# Editing an antibody against UPF0235 protein KDK74_05485

The target is UPF0235 protein KDK74_05485 from Opitutaceae.

Target sequence: MNSCLITIKAVPNAARSEIIGWMGDVLKVRLKAPPVDGKANAELCRFLAATLGLPKSAVTLATGGSSREKRVRIEDLTLDEVHRQITRP

Starting antibody Fv, numbered sequentially along each chain: VH: EVQLQESGPGLVKPSETLSLTCTVSGFSLSRYWVSWVRQPPGKGLEWLGVMLGSGKTDYNSVFKSRLTISKDNSKNQVSLKLSSVTAADTAVYYCARTDLSIRAFDYWGQGTLVTVSS VL: DIVLTQSPDSLAVSLGERATINCRASESGSSNLPNTFHWFQQKPGQPPKLLIYRASTRQSGIPDRFSGSGSRTDFTLTISSLQAEDVAVYYCHQQYLDSSTFGGGTKVEIK

Structure prediction before any mutation:
């Protein structure tokens, strides 16, 4: 089954997209995309899907399109599974 | 106990739509992904697309304009439609399950040959 | 798309000898590539069969003569002592976003 929602703090205009780390249940992410919400939002979803080894459609923006704080829906993984796969490197 | 079975017409005319059904048992389509993969005779394997447990889909970009994958959870069926076929679409068509814990195609149907011929 | 290049295209190995199949990805994608990289066996008239998942983990029921290794872009399937029933075509496979691709296959035969 189940999808989960992840709260993301996004930092746009980075040299590359990368995980900064977890602050509690909030995931901080740098994004290689300009701070135009459409482009940063698309890169966030692409980057998280790539990081989790998921197809593009498994990661979608739920809320926060114009905000640095965003909610992202991850299909077919639990929150615990997402935490396990996105551990600090 | 986990099984997948492809079914549909073995012969399709050029320019028409190829339609196949994958009937599954032993698992829930709401909890597993099902992909379609094809193999032209004497050639390698080619992924077409995936149906996620949620009902969302992703497609191989080469086929995206002609391809629709859908499912009916109550009938345990995942369907494939490929429009505007040519002889290049002649292949054995497989459906395959993805186990999310391993991200691999752990069960496959036995495949069905579809020939595109006038 | 990530292109998987297998080598060799075909391989003839004496019974009981080691068979080694290589697969190189055109790019690493993300650091997660080994977790979405797999090996399959296909015999004539049959669907592919999962052998190794996540680069190095044997699927249930697969004999321990099969092993997988590798990281980043370079992966290897090894059959430590080839048996007659191992005659087949072997495919590597990876998934990265909407790129789900197979290698071209390696045909393994008894010498």
């Amino acid at each position: 089954m189940n999808s989960c929602l992840i709260t993301i703090k996004a930092v746009p205009n980075a040299a590359r997209s990368e995980i900064i780390g977890w602050m509690g249940d909030v995931l901080k992410v740098r994004l290689k995309a300009p701070p135009v919400d459409g482009k940063a939002n698309a890169e966030l979803c692409r980057f998280l899907a790539a990081t989790l080894g998921l197809p593009k459609s498994a990661v979608t923006l739920a809320t926060g399109g114009s905000s640095r704080e965003k909610r992202v829906r991850i299909e077919d993984l639990t929150l615990d599974e997402v935490h396990r796969q996105i551990t600090r490197p | 106990e986990v099984q997948l079975q492809e079914s549909g017409p073995g012969l399709v005319k050029p320019s028409e739509t190829l339609s196949l059904t994958c009937t599954v048992s032993g698992f829930s389509l709401s909890r597993y992904w099902v992909s379609w993969v094809r193999q032209p005779p004497g050639k390698g394997l080619e992924w077409l697309g995936v149906m996620l447990g949620s009902g969302k889909t992703d497609y191989n970009s080469v086929f995206k304009s002609r391809l629709t994958i859908s499912k009916d959870n109550s009938k345990n069926q995942v369907s494939l439609k490929l429009s505007s076929v040519t002889a290049a679409d002649t292949a054995v068509y497989y459906c395959a399950r993805t186990d999310l814990s391993i991200r691999a195609f752990d069960y496959w149907g036995q495949g069905t040959l579809v020939t595109v011929s006038s | 798309d990530i292109v998987l290049t297998q080598s060799p295209d075909s391989l003839a190995v004496s019974l009981g000898e080691r068979a080694t199949i290589n697969c190189r990805a055109s790019e690493s994608g993300s650091s997660n590539l080994p977790n979405t990289f797999h090996w399959f066996q296909q015999k004539p008239g049959q669907p592919p069969k999962l052998l190794i998942y996540r680069a190095s983990t044997r699927q249930s029921g697969i004999p321990d003569r099969f092993s997988g290794s590798g990281s980043r872009t370079d992966f290897t399937l090894t059959i430590s002592s080839l048996q007659a029933e191992d005659v087949a075509v072997y495919y590597c496979h990876q998934q990265y976003l909407d790129s789900s691709t197979f290698g071209g296959g390696t045909k393994v035969e008894i010498k």

Nothing here is measured: the structures are modelled, and every effect on binding is a computed judgement of the modelled interface.

## Candidate 1

With VH p.Gly53Ala in CDR-H2 and VL p.Asn32Asp in CDR-L1, predicted binding is improved. VH Ala53 keeps glycine's backbone hydrogen bond to target Asp76, and neighbouring VH Ser54 gains one too. VL Asp32 gives up the asparagine's bond to the target Thr51 backbone, and contacts around target Ser57 rearrange. The added methyl may steady CDR-H2, but neither edit can be credited alone. Both enter the reference, the best design so far.

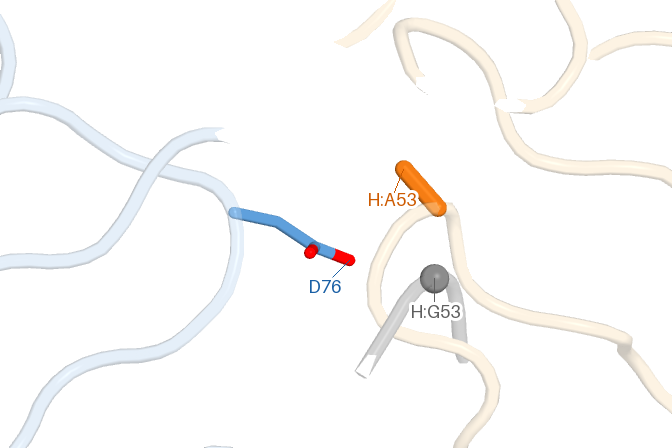
VH p.Gly53Ala beside target Asp76, with old side chains gray, new ones orange and target residues blue. Here and below, any dashes link polar atoms that lie close in one sampled model; the text goes by what most predictions agree on, which may be fewer bonds.

## Candidate 2

Combining VH p.Arg103Lys in CDR-H3 with VL p.Gln95Val in CDR-L3 leaves predicted binding about the same. Like arginine, VH Lys103 hydrogen-bonds to target Gln85 and the Leu52 backbone, though it only packs against Gly53. VL Val95 loses the glutamine's faint contact with the target's Gly53–Pro55 loop. One long, positive side chain appears able to stand in for the other. Neither edit is kept.

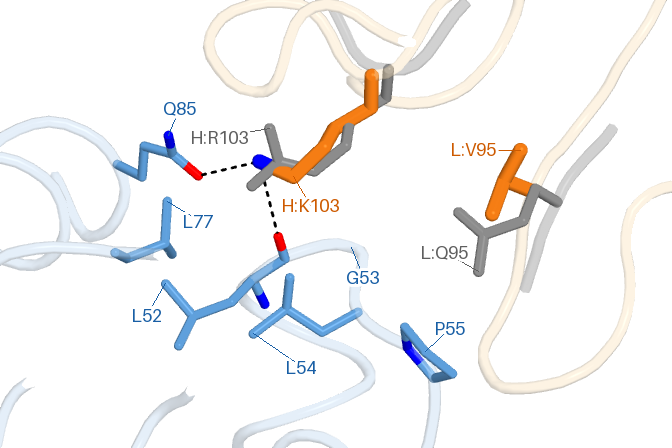
VH p.Arg103Lys and VL p.Gln95Val near target Leu52 to Pro55, Leu77 and Gln85.

## Candidate 3

VH p.Ala53Ser is predicted to destabilize the complex. Serine hydrogen-bonds to target Asp76, which alanine reached through its backbone, but VH Ser54 loses its hold on target Glu75 and Asp76. The hydroxyl may shift the loop, costing more next door than it earns. The reference keeps alanine.

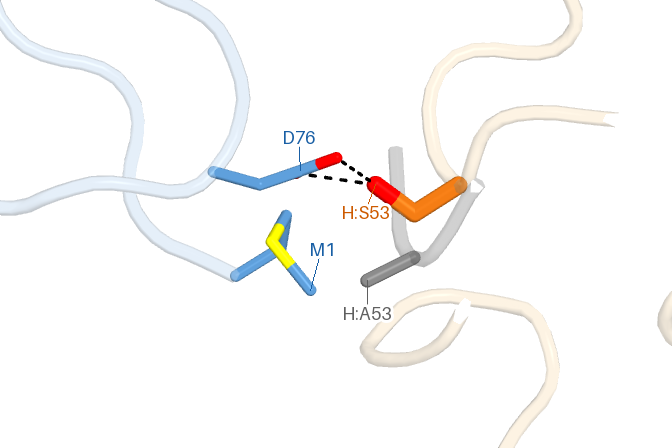
VH p.Ala53Ser with target Met1 and Asp76.

## Candidate 4

VL p.Gln95Arg improves predicted binding. Glutamine only grazes the target's Gly53–Pro55 loop, and arginine does much the same, while VH Thr57 regains a backbone hydrogen bond to target Ser57. These contacts explain little, although a long, positive side chain could suit the loop's backbone carbonyls. The edit joins the reference.

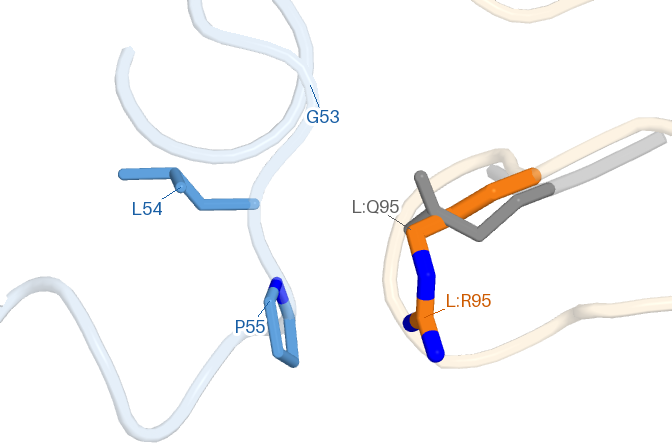
VL p.Gln95Arg beside target Gly53, Leu54 and Pro55.

## Candidate 5

Under VL p.Ser30Thr in CDR-L1 and VL p.Leu97Gln in CDR-L3, predicted binding is greatly reduced. VL Thr30 picks up target Ala50, where serine had no stable contact. However, VL Leu97 rested against target Arg46, Ala49, Ala50 and Lys56, and glutamine only skims this area. Alanines and the carbon stems of long side chains offer a nonpolar surface, so the polar replacement is the likelier cause. Both edits are dropped.

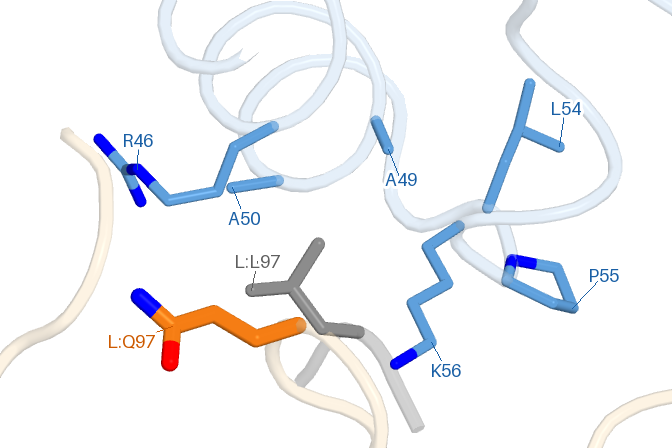
VL p.Leu97Gln among target Arg46, Ala49, Ala50 and Leu54 to Lys56.

## Candidate 6

VH p.Leu100Tyr in CDR-H3, together with VL p.Leu97Phe, is predicted to destabilize the complex strongly. VH Tyr100 trades leucine's packing on target Asp76 for Leu54, Leu77 and a hydrogen bond to the Leu52 backbone, a bond VH Arg103 loses. VL Phe97 no longer packs on target Ala50, and VL Asp98 loses its bond to the target Lys56 backbone. Either ring may be crowding its neighbours. The reference retains both leucines.

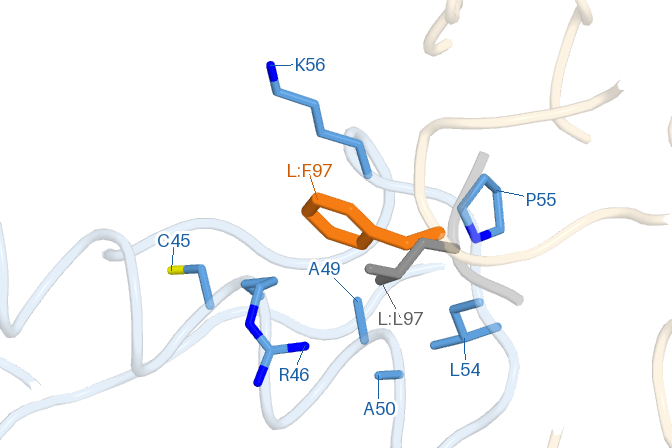
VL p.Leu97Phe among target Cys45, Arg46, Ala49, Ala50 and Leu54 to Lys56.

## Candidate 7

Predicted binding is sharply reduced by VH p.Leu52Phe in CDR-H2 plus VL p.Arg95Lys. In the reference, VH Leu52 lies against target Pro55, and VL Arg95 brushes target Gly53 and Pro55. The edited complex cannot be modelled reliably, so its contacts are unknown. The ring may be too bulky, or lysine may lack arginine's hydrogen-bonding reach. Neither is adopted.

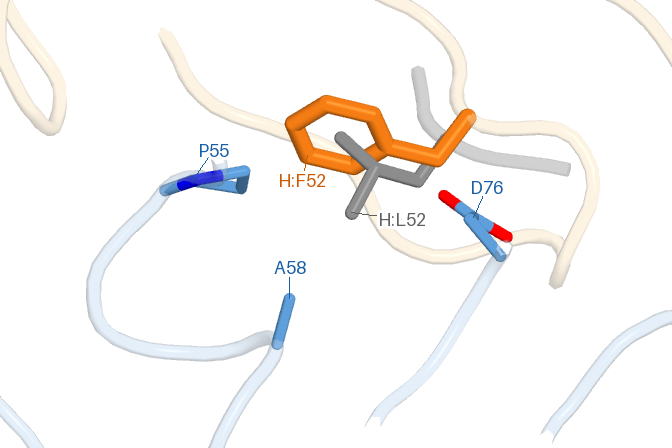
VH p.Leu52Phe near target Pro55, Ala58 and Asp76.

## Candidate 8

VH p.Arg31Leu in CDR-H1 and VH p.Thr57Asn in CDR-H2 leave predicted binding essentially unchanged. Arginine and leucine both make only glancing contact with the target's N-terminus. VH Asn57 preserves the hydrogen bond to target Ser57, which comes from the antibody backbone and so needs no particular side chain. The reference stands.

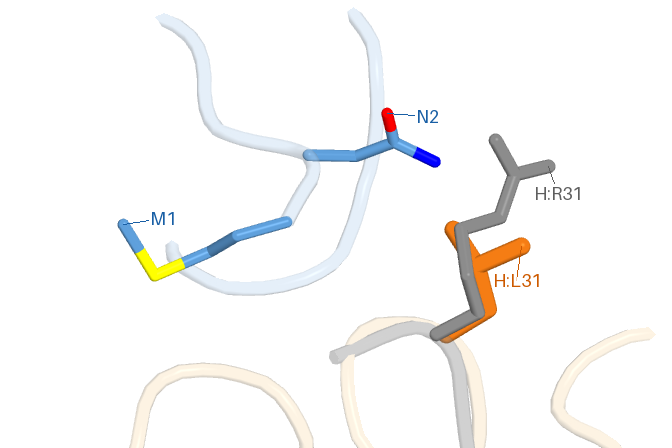
VH p.Arg31Leu beside target Met1 and Asn2.

## Candidate 9

For the CDR-H1 pair VH p.Ser30Leu and VH p.Arg31Tyr, predicted binding holds level. Light touches become real packing, leucine on target Met1 and tyrosine on Met1 and Asn2, while VH Thr57 loses its bond to target Ser57. Chain ends are often mobile, which may be why covering this one earns little. The edits are set aside.

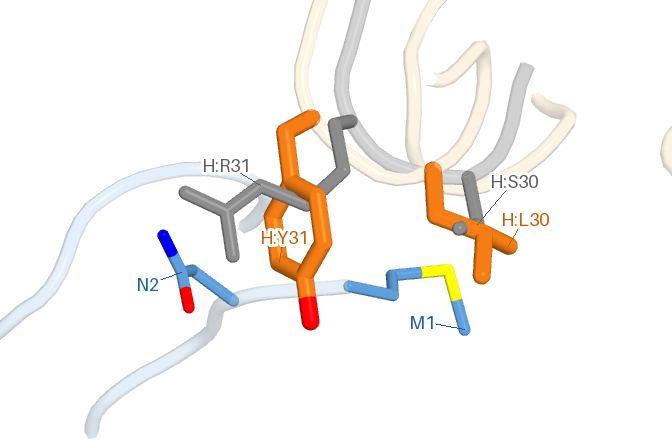
VH p.Ser30Leu and VH p.Arg31Tyr with target Met1 and Asn2.

## Candidate 10

With VH p.Ala53Asp, predicted binding is reduced. Aspartate keeps the backbone bond to target Asp76 and adds a hydrogen bond to target Asn2, but it brings its negative charge close to that of Asp76. Repulsion plausibly outweighs the new contact. Since serine also fares worse, this position seems to prefer a small nonpolar side chain. Alanine stays.

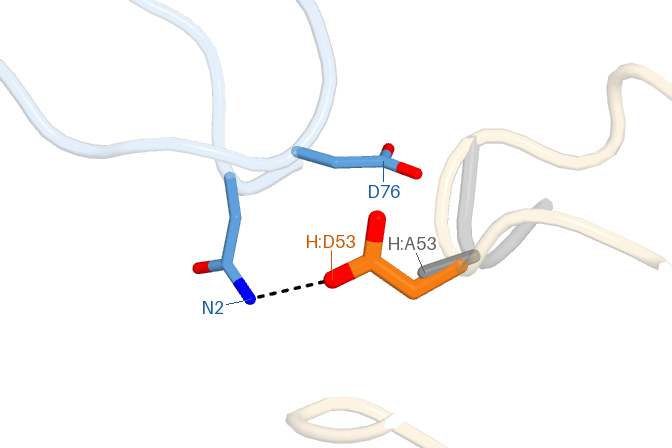
VH p.Ala53Asp with target Asn2 and Asp76.

## Candidate 11

VH p.Ser30Thr makes no appreciable difference to predicted binding. Serine just reaches target Met1, and threonine has no lasting contact. Together with the earlier leucine, this suggests that the position contributes little. The edit is not kept.

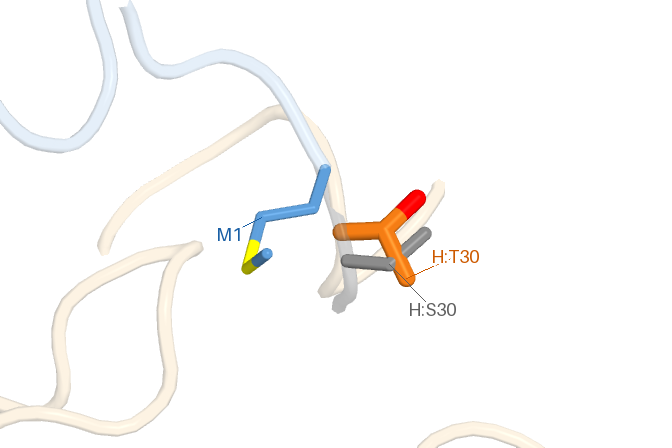
VH p.Ser30Thr near target Met1.

## Candidate 12

The CDR-L3 edits VL p.Tyr96Trp and VL p.Asp98Leu are predicted to destabilize the complex severely. In the reference, VL Tyr96 hydrogen-bonds to target Arg46 and packs on Ala50, while VL Asp98 forms a salt bridge with target Lys56 and bonds to its backbone. Tryptophan lacks the hydroxyl and leucine the charge, so either loss could matter, but no trustworthy pose emerges to show which. Both are discarded.

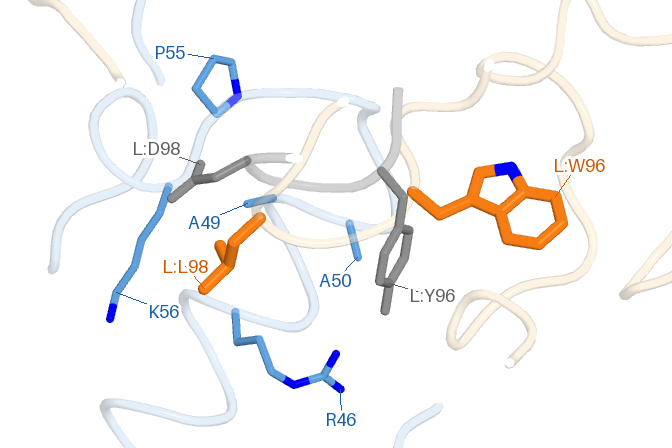
VL p.Tyr96Trp and VL p.Asp98Leu near target Arg46, Ala49, Ala50, Pro55 and Lys56.

## Candidate 13

When VH p.Ser54Lys accompanies VL p.Asp98Trp, predicted binding is greatly reduced. VH Ser54 sat against target Glu75 and bonded to Asp76, an acidic patch that might be expected to welcome lysine, but the new pose is too uncertain to read. As in candidate 12, the acidic partner of target Lys56 is removed, which casts suspicion on the VL edit without isolating it. The reference is retained.

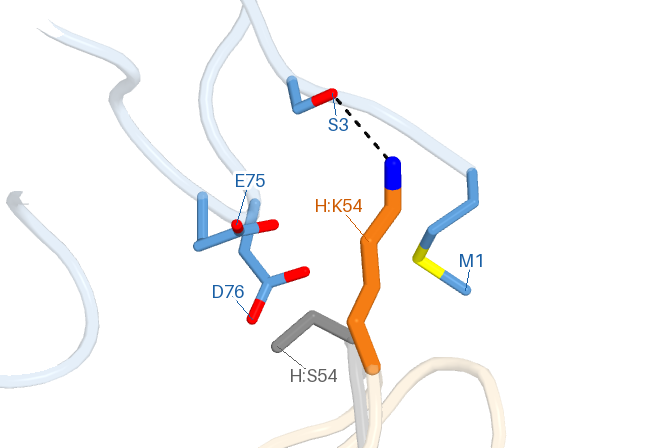
VH p.Ser54Lys near target Met1, Ser3, Glu75 and Asp76.

## Candidate 14

Predicted binding is about unchanged with VH p.Ser54Tyr and VH p.Arg103Met. VH Tyr54 keeps the backbone bond to target Asp76 and packs on both Glu75 and Asp76. VH Met103 exchanges arginine's hydrogen bonds for packing on target Gly53, Leu54 and Leu77, while contacts with target Ser57 fall away. Nonpolar packing may compensate for the lost bonds, or the two edits may offset each other. Neither is carried forward.

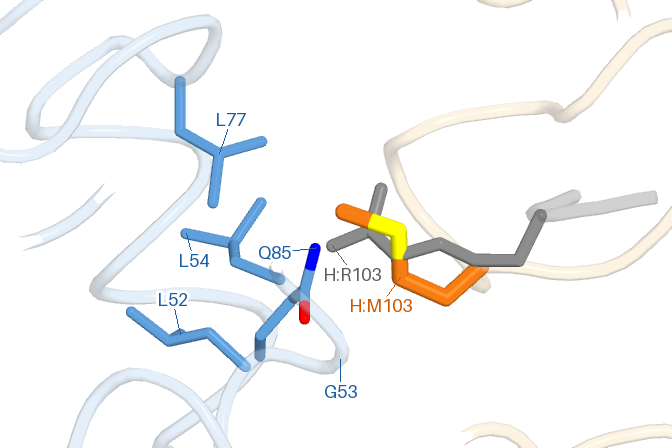
VH p.Arg103Met among target Leu52, Gly53, Leu54, Leu77 and Gln85.

## Candidate 15

VL p.Leu33Gly and VL p.Phe37Leu, both in CDR-L1, have a neutral effect on predicted binding. Neither position makes stable contact with the target before or after, which probably explains why smaller side chains are tolerated. The reference remains as it is.

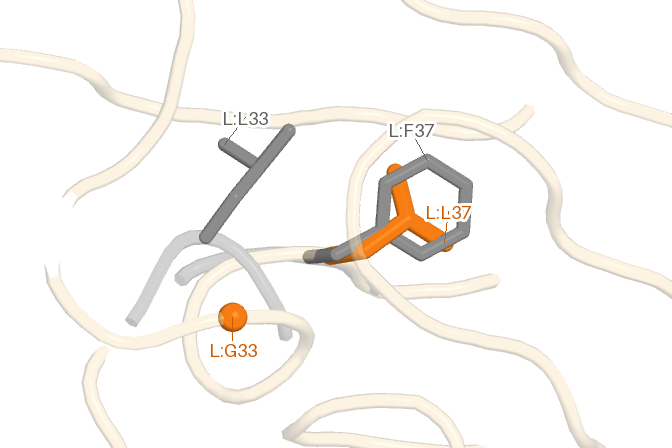
VL p.Leu33Gly and VL p.Phe37Leu, with the old antibody overlaid on the new pose and no target residue near enough to draw.

## Candidate 16

VH p.Asp58Leu in CDR-H2 with VH p.Ser101Gly in CDR-H3 is predicted to stabilize the complex. VH Leu58 packs on target Pro55 as aspartate did, but is a better chemical match for its nonpolar ring. VH Gly101 lightly touches target Gln85, where serine had no steady contact, and adjacent VH Leu100 gains packing on target Leu77 and a backbone bond to Gln85. Some CDR-H2 contacts with target Ser57 and Glu75 are lost. Glycine may let CDR-H3 settle closer, though the credit cannot be divided. Both edits enter the reference.

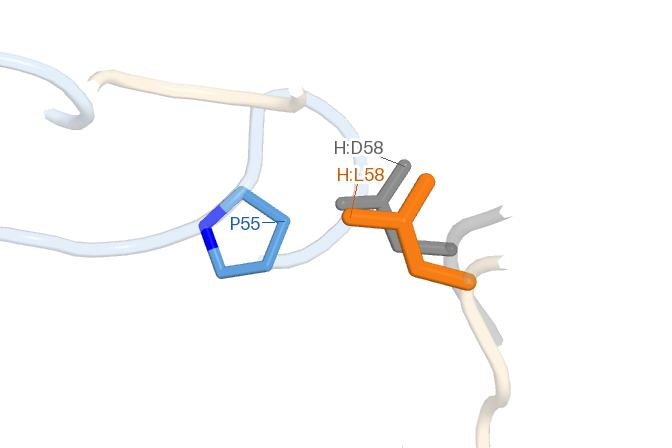
VH p.Asp58Leu beside target Pro55.

## Candidate 17

VL p.Asp32Glu leaves predicted binding much as it is. Glutamate keeps the packing that aspartate now makes on target Ala50 and reaches a salt bridge with Arg46. Meanwhile, VH Leu52 and VH Lys56 lose their contacts with target Pro55 and Ser57, respectively. Those losses may cancel the gain, and exposed salt bridges often add little. Aspartate is retained.

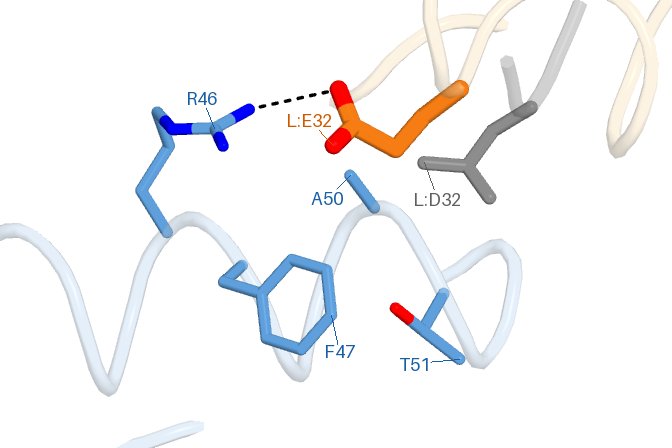
VL p.Asp32Glu near target Arg46, Phe47, Ala50 and Thr51.

## The resulting design

The best design is candidate 16, carrying VH p.Gly53Ala, p.Asp58Leu and p.Ser101Gly with VL p.Asn32Asp and p.Gln95Arg. Its interface is modelled with confidence, and its predicted binding is greatly improved over the start.

Final sequence: VH: EVQLQESGPGLVKPSETLSLTCTVSGFSLSRYWVSWVRQPPGKGLEWLGVMLASGKTLYNSVFKSRLTISKDNSKNQVSLKLSSVTAADTAVYYCARTDLGIRAFDYWGQGTLVTVSS VL: DIVLTQSPDSLAVSLGERATINCRASESGSSDLPNTFHWFQQKPGQPPKLLIYRASTRQSGIPDRFSGSGSRTDFTLTISSLQAEDVAVYYCHQRYLDSSTFGGGTKVEIK

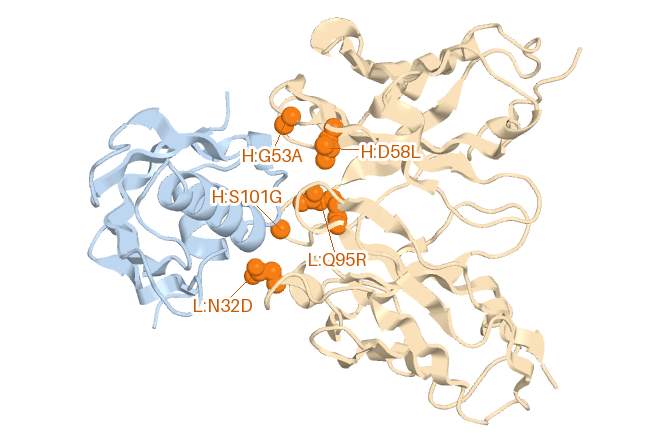
The whole final complex, with the target pale blue, the antibody pale orange and side chains that differ from the start as orange spheres.

## What this target wants from a binder

The predictions favor nonpolar cover for the target's Leu54–Pro55 loop, supplied by VH Trp33, Leu52 and Leu58. Beside it, they favor arginine at VL 95, which in the final model hydrogen-bonds to the target Gly53 backbone.

Target Asp76 takes hydrogen bonds from VH Trp33 and the backbone of VH 53 and 54. Alanine is preferred at VH 53, where serine and aspartate each reduce predicted binding. Nearby, VH Leu100 covers target Asp76 and Leu77, with flexible Gly101 next to it. VH 103 appears to accept a long side chain, either positive or nonpolar.

On the target's helical surface, the favored arrangement is VL Tyr96 bonding to Arg46, VL Leu97 against Ala49 and Ala50, and acidic VL Asp98 at Lys56. Every candidate altering these residues fares far worse, as do those with aromatic rings at VH 52 or 100, although all carry paired edits that leave individual blame uncertain. The predictions favor leaving these positions intact, and show little reward for extra packing on the target's N-terminus or for trimming side chains away from the interface.